Client: The target is a YqcC-like domain-containing protein from Marinomonas, with this sequence: MNTAYPMHSRLAELLINVEMVMREGGLWECEPPSEQAMQSNVPFCVDTMSFAQWLRYIMVEKFKVLIEHGAPLPKQCHVSPMAVEAFKEMDPTVLKNLVKRLDKIDQHLSSQTLSDNSVS

The starting antibody Fv is: VH: QVQLVQSGAEVKKPGSSVKVSCKASGGSLRNYYVHWVRQAPGQGLEWMGIINPRNGKTYYNQRFKGRVTITADESTSTAYMELSSLRSEDTAVYYCAREANFLTEPDGFDVWGQGTLVTVSS VL: DIVMTQTPLSLSVTPGQPASISCRSSQSLDDFDGYKNLHWYLQKPGQSPQLLIYEASNRASGVPDRFSGSGSGTDFTLKISRVEAEDVGVYYCMQTKTNLITFGQGTKLEIK

A model of the two together, with the target as the first chain:
């Protein structure tokens, strides 16, 4: 990846940070969802997988593909509020560290020109 | 504009308990942690503990082990701190403060209550 | 426990002159990605503490730009470029690196 795509390069860094805090919090080690679970039409696939599985196997992978192809990034992302709800029982320090990094992604993507694109 | 409004000053005897309230006015505590911090006369700040008002989960400074209980009533946007087995050393101003940990609000304790003086004297 | 040490403990400043307050921690307050778990408060006489600086260098809403914070690791500094009479009070650093939150002892700022 060269620096011709600064928005994509920054997103790649932010994704690494999310992985790091998920590993520190014990959230990264989760089983891949089934192919059927991946077919959910419900936001964040809340009906078929855990939020940790959605972060690792849906969100992170989807963004990696966009970065690899230099494709347009979503201009609206609201993942950090979902993390607050999904992980509310977690150690406050672990949750804070995760939410802070997810919010950086939300802010980064929302800093682009406004559009109706969203992540869910 | 959110304000944290605490209950009034108390005078207590050694061995008794005190319960201080902290009510959010003009907003909710739902998306915040609530901290309790005390300050003995002429002294610095000492952190006592934290609560998540949504689920009641708490963490305490071990220095107060067994004597401090923090609770919250989300429906009234009110947090409480109870300190038991009071000693003269517990004479202090007790503050509640919120921390906006869930969203892009400022880090740290951005809103503090006005403080509640608790005097422990025989 | 992360021990927070402030210097000086007391500071007397002529109005219009700069002031500098140091906060040193017993452990690094940096996360792996450079996030800094250090915050500054001012407690004016007779008032509750108020947030001045969060994450070492970000000014809270309504805080004048004469206040600035810097530092990383174990060494952090709060600077006031030109002290005004309203800046009198006790300044505290606070760390949030761990669940056990600790403050520095405070630095009392007075006007000469």
């Amino acid at each position: 990846m060269n620096t011709a795509y600064p928005m994509h390069s920054r997103l790649a860094e932010l994704l690494i940070n999310v992985e790091m805090v998920m590993r520190e919090g014990g959230l990264w080690e989760c089983e891949p969802p089934s192919e059927q679970a991946m077919q959910s039409n419900v936001p964040f696939c809340v009906d078929t997988m855990s939020f940790a599985q959605w972060l690792r196997y849906i969100m992170v992978e989807k963004f990696k593909v966009l970065i690899e192809h230099g494709a347009p990034l979503p201009k609206q992302c609201h993942v950090s509020p979902m993390a607050v709800e999904a992980f509310k029982e977690m150690d406050p320090t672990v949750l804070k560290n995760l939410v802070k990094r997810l919010d950086k992604i939300d802010q980064h993507l929302s800093s682009q020109t406004l559009s109706d694109n969203s992540v869910s | 504009q959110v304000q944290l409004v605490q209950s009034g000053a108390e005078v207590k005897k050694p061995g008794s308990s005190v319960k201080v309230s902290c009510k959010a006015s003009g907003g909710s505590l739902r998306n915040y942690y609530v901290h309790w911090v005390r300050q003995a006369p002429g002294q610095g700040l000492e952190w006592m503990g934290i609560i998540n008002p949504r689920n009641g989960k708490t963490y305490y400074n071990q220095r107060f082990k067994g004597r401090v209980t923090i609770t919250a009533d989300e429906s009234t946007s009110t947090a409480y701190m109870e300190l038991s087995s009071l000693r003269s050393e517990d004479t202090a101003v007790y503050y509640c403060a919120r921390e906006a940990n869930f969203l892009t609000e400022p880090d740290g304790f951005d809103v503090w209550g006005q403080g509640t003086l608790v005097t422990v004297s025989s | 426990d992360i021990v927070m040490t402030q210097t000086p403990l007391s500071l007397s400043v002529t109005p219009g002159q700069p002031a500098s307050i140091s906060c040193r921690s017993s452990q690094s307050l940096d996360d792996f990605d450079g996030y800094k778990n250090l915050h500054w408060y001012l407690q004016k006489p007779g008032q509750s503490p108020q947030l001045l600086i969060y994450e070492a260098s970000n000014r809270a809403s309504g805080v004048p730009d004469r206040f600035s914070g810097s530092g990383s690791g174990t060494d952090f500094t709060l600077k006031i470029s030109r002290v005004e009479a309203e800046d009198v009070g006790v300044y505290y650093c606070m760390q949030t690196k761990t669940n056990l939150i600790t403050f520095g002892q405070g630095t009392k700022l007075e006007i000469k």

Consultant: All the structures and effects discussed here come from computation, not from experiment.

Client: Numbering each chain sequentially, the first step changes heavy Y to K at position 33, L to F at 103 and D to G at 107. What happens?

Consultant: Predicted affinity falls sharply. Originally, heavy Y33 and L103 rest against target P92 and P81 respectively, and heavy D107 forms a salt bridge with target K100. Glycine cannot keep that charge pair, but the variant has no reliable pose, and no single substitution can be blamed. The start remains our template, the best design so far.

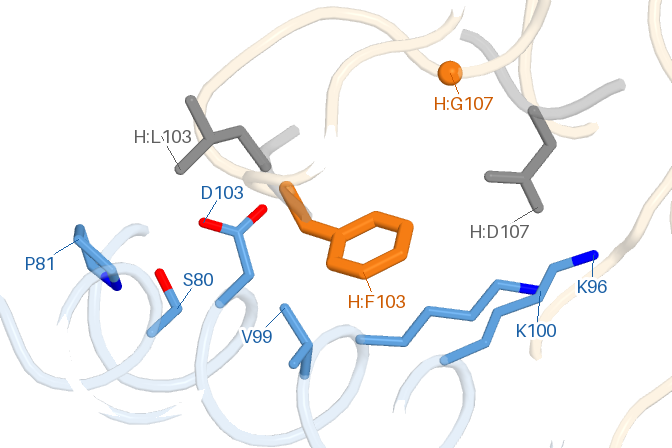
Heavy L to F at 103 and D to G at 107 near target P81, K100 and D103, with old side chains gray, new ones orange and target residues blue. Each close-up shows one of several predicted models, with close polar atoms joined by dashes; a bond that most other predictions lack is treated as absent in the text.

Client: What about light N to R at position 99?

Consultant: It ranks far lower. Light N99 hydrogen-bonds to target D91 and T93. The longer arginine may fit poorly in this template, although its placement is too uncertain to tell.

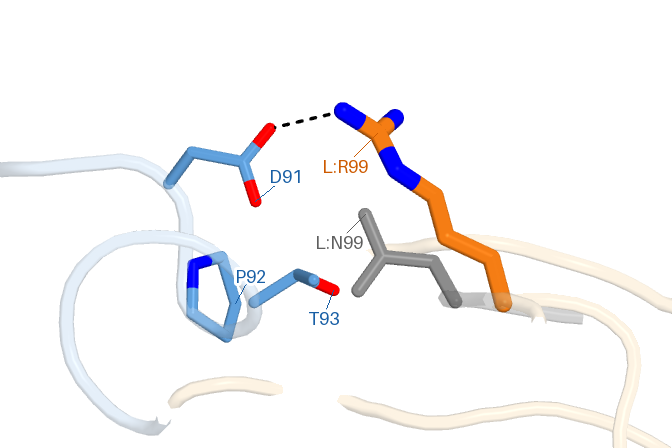
Light N to R at 99 beside target D91, P92 and T93.

Client: And heavy T to K at position 104, with light D to T at 33 and N to Q at 37?

Consultant: A large predicted loss. Heavy T104 and light N37 only graze the target, whereas light D33 touches target N17 and pairs with target R101. Removing that charge is a plausible cause, but there is no dependable pose to check.

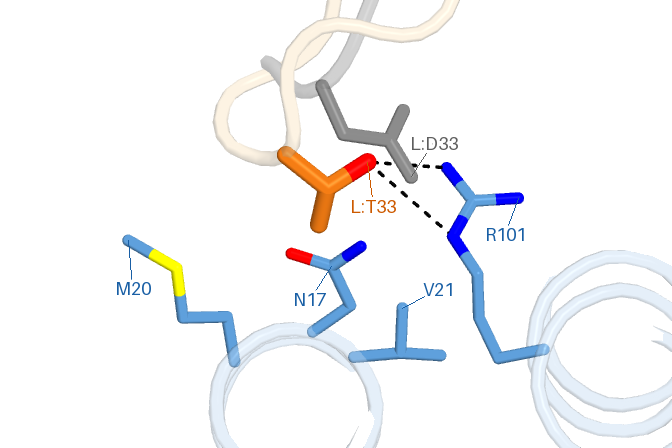
Light D to T at 33 near target N17, M20, V21 and R101.

Client: Suppose the only substitution is heavy Y to F at position 33?

Consultant: That is predicted to diminish binding greatly. The tyrosine lies against target P92, and phenylalanine lacks only its hydroxyl, yet no convincing complex emerges. The contacts don't explain so large an effect.

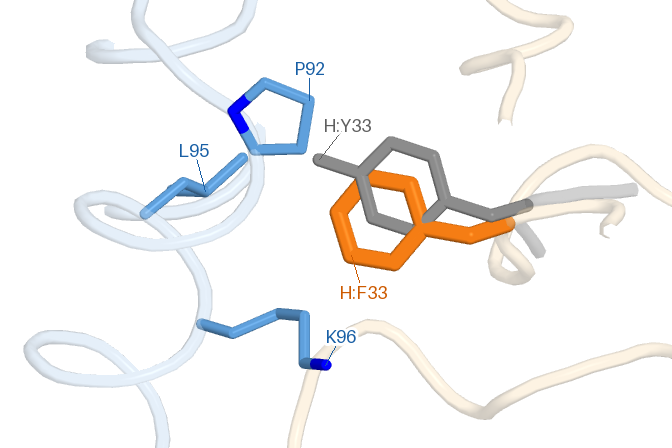
Heavy Y to F at 33 beside target P92, L95 and K96.

Client: How does heavy N to G at position 55 fare?

Consultant: Predicted affinity rises sharply, and this becomes the template. The asparagine hydrogen-bonds to the backbone of target K88 and touches E89 in the same loop; glycine hardly reaches either. Elsewhere, heavy R30 gains a salt bridge to target E85, heavy Y33 meets target K96, and heavy R54 settles against target V84 while escaping the like charge of target K88. Light T96 loses its hydrogen bond to target K96. Glycine's small size and flexibility probably let its neighbors sit better.

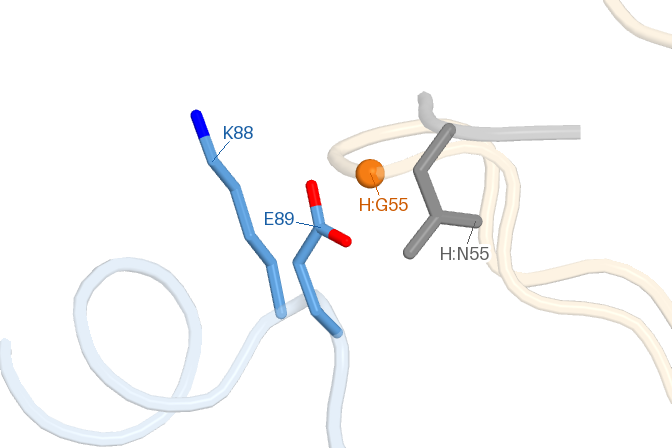
Heavy N to G at 55 next to target K88 and E89.

Client: On that template, what does light D to Q at position 31 do?

Consultant: It ranks lower. A salt bridge with target R101 gives way to a hydrogen bond with target E24, which light F32 now also touches. The charge pair seems worth more than these replacements.

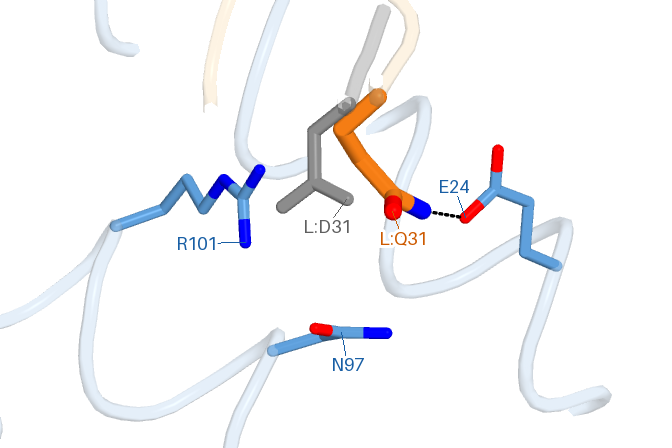
Light D to Q at 31 with target E24, N97 and R101.

Client: The next step has heavy E to A at position 99, L to H at 103 and T to L at 104. The result?

Consultant: Predicted affinity falls. Alanine gives up heavy E99's salt bridge to target K96. Histidine keeps the backbone hydrogen bond to target D103 and trades contact with target K104 for S80 and P81, while heavy position 104 stays peripheral. The lost bridge may matter most, despite a new one between light E55 and target K100, but it isn't tested alone.

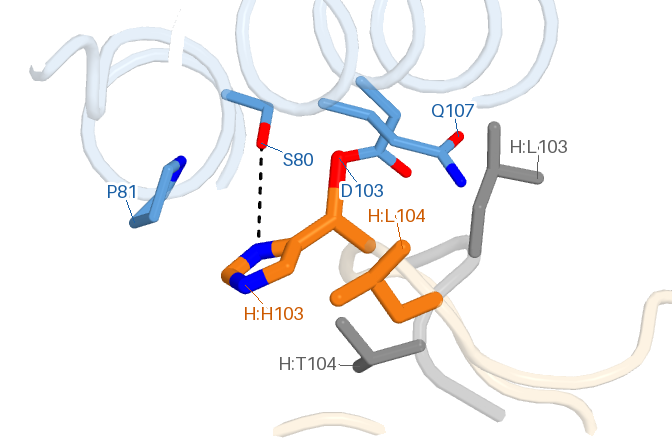
Heavy L to H at 103 and T to L at 104 near target S80, P81, D103 and Q107, with the old binder overlaid on the new pose.

Client: What of heavy G to Y at position 55, plus light D to P at 33 and N to F at 99?

Consultant: The predicted loss is large, and the antibody docks differently. The tyrosine lies by target H78, P81 and D106, away from the loop that glycine borders. Proline loses the bridge to target R101. Phenylalanine abandons the hydrogen bonds to target D91 and T93 and leans on target K96, V99 and K100. The new packing apparently cannot replace those polar anchors.

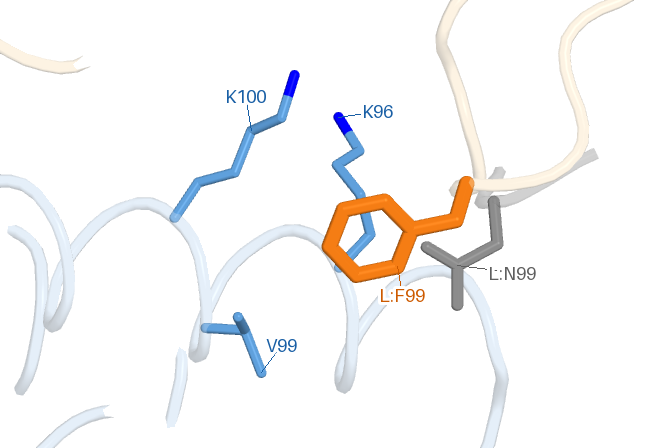
Light N to F at 99 near target K96, V99 and K100, with the old binder overlaid on the new pose.

Client: And heavy Y to N at position 33 and N to I at 101, with light N to R at 99?

Consultant: Together they are predicted to boost binding, so all three enter the template. Heavy N33 makes less contact than the tyrosine, heavy position 101 shifts from target V84 to a hydrophobic contact with target V99, and light R99 exchanges hydrogen bonds for a salt bridge with target D91. Target K96 also gains heavy D107 and the backbone of heavy A100 as partners. The same arginine alone ranks far lower on the starting design, so its value seems to depend on its surroundings.

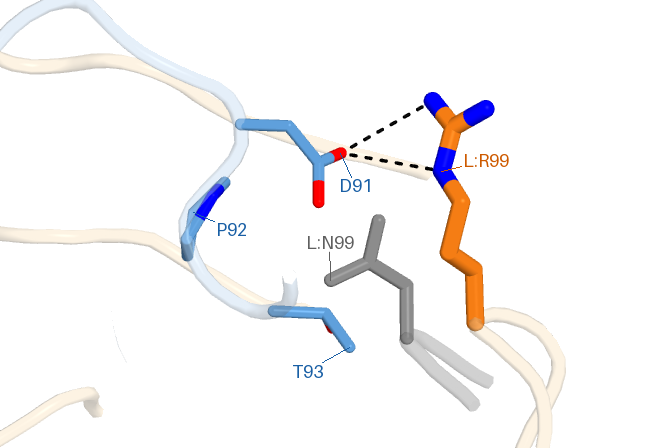
Light N to R at 99 with target D91, P92 and T93.

Client: What follows from heavy G to L at position 55, L to N at 103 and D to E at 107?

Consultant: A predicted loss. Leucine presses against target K88 and M90, while heavy N52 and R54 lose contacts with target K88. Asparagine hydrogen-bonds to the backbone of target K100 but leaves target K104, and glutamate keeps both lysine bridges. Crowding at heavy 55 is a reasonable guess, though the other substitutions may contribute.

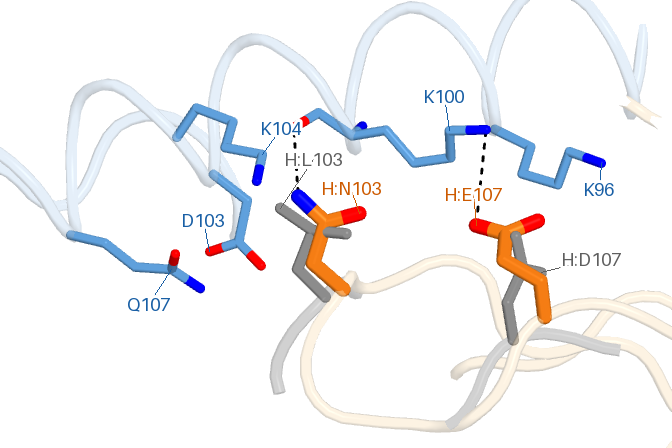
Heavy L to N at 103 and D to E at 107 near target K96, K100, D103 and K104.

Client: How about heavy R to Y at position 54 and I to P at 101, with light R to N at 99?

Consultant: This ranks lower. The salt bridge from heavy 54 to target E85 becomes a hydrogen bond, and the one from light 99 to target D91 disappears. Proline still touches target V99, but neighboring heavy A100 loses its bond to target K96. Light E55 also parts from target K100, so weaker charge pairing is a likely explanation.

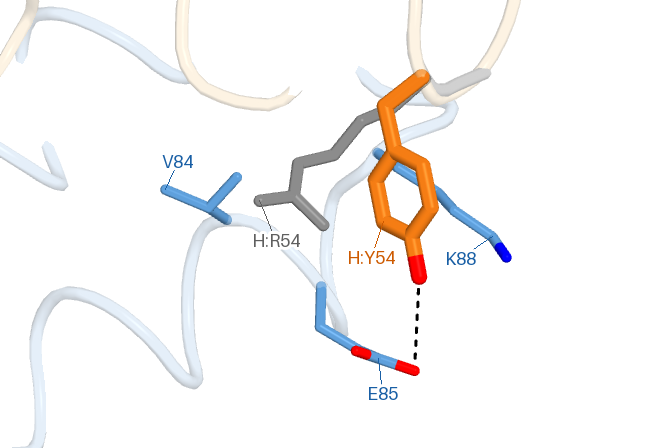
Heavy R to Y at 54 beside target V84, E85 and K88.

Client: Then heavy L to I at position 103, with light N to Y at 37 and R to S at 99?

Consultant: Predicted affinity is about level, so the template stays. Isoleucine preserves the backbone bond to target D103, and tyrosine newly reaches target N97 and R101. Serine holds target D91 by a hydrogen bond instead of a salt bridge. Gains and losses may cancel.

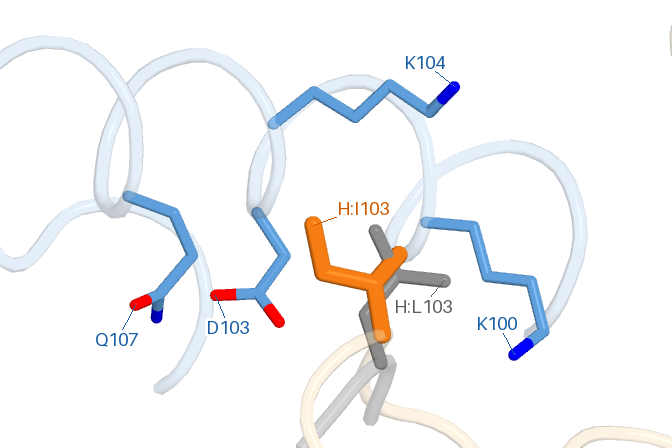
Heavy L to I at 103 among target K100, D103, K104 and Q107.

Client: What does light N to D at position 37 do alone?

Consultant: The ranking is essentially unchanged, and the substitution isn't kept. Neither side chain makes lasting contact with the target, so the added charge appears to find no partner.

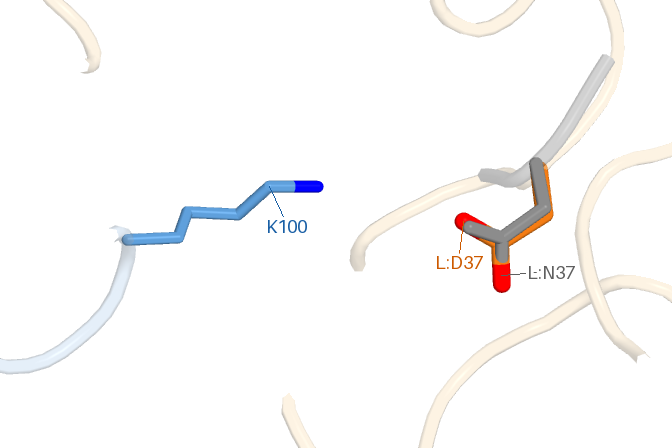
Light N to D at 37, shown with target K100.

Client: And heavy N to T at position 33, with light D to S at 31 and Y to F at 35?

Consultant: There is no clear predicted gain or loss, and the template stands. Heavy 33 remains marginal, and phenylalanine covers target K100, R101 and K104 as tyrosine does. Serine drops the bridge to target R101, so the earlier loss with glutamine may reflect its size or that template as well as charge.

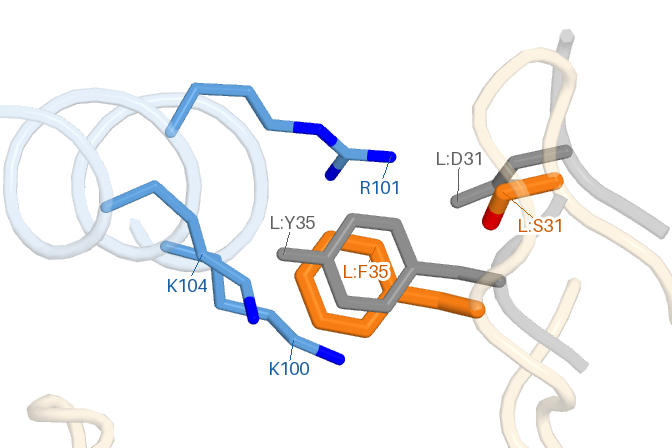
Light Y to F at 35 and D to S at 31 near target K100, R101 and K104.

Client: Which design ranks highest overall?

Consultant: The one carrying heavy Y to N at 33, N to G at 55 and N to I at 101, plus light N to R at 99. It ranks far above the start, with a confidently predicted interface: VH: QVQLVQSGAEVKKPGSSVKVSCKASGGSLRNYNVHWVRQAPGQGLEWMGIINPRGGKTYYNQRFKGRVTITADESTSTAYMELSSLRSEDTAVYYCAREAIFLTEPDGFDVWGQGTLVTVSS VL: DIVMTQTPLSLSVTPGQPASISCRSSQSLDDFDGYKNLHWYLQKPGQSPQLLIYEASNRASGVPDRFSGSGSGTDFTLKISRVEAEDVGVYYCMQTKTRLITFGQGTKLEIK

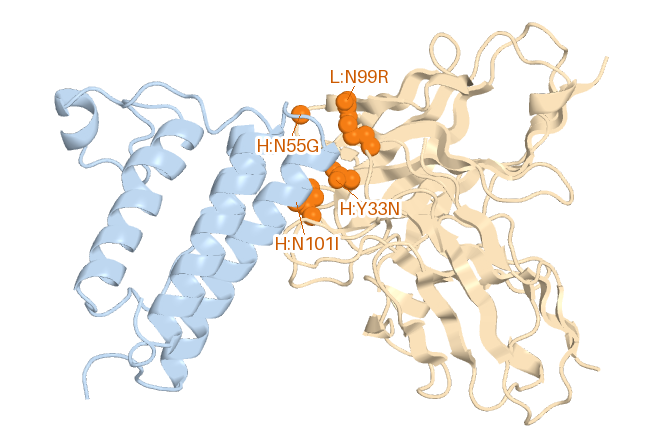
The whole final complex, with the target pale blue, the binder pale orange and side chains that differ from the start as orange spheres.

Client: So what does this target want from a binder?

Consultant: The predictions favor matched charges around hydrophobic contacts. Acidic heavy E99 and D107 and light D31, D33 and E55 face the target's helical K96, K100 and R101, while heavy R54 and light R99 meet target E85 and D91. Nonpolar heavy I101 and F102 cover target V99, with F102 also on target P81 and V84, and heavy L103 lies along target D103 and K104. Aromatic light F32 rests on target M20 and V21, and either tyrosine or phenylalanine appears to suit light 35.

The clearest single preference is glycine at heavy 55. Variants that add bulk there, or strip charge from heavy 54, 99 or 107 or light 33, rank lower, though always alongside other substitutions. Heavy 33 and light 99 call for caution, because their predicted preferences seem to depend on the rest of the design.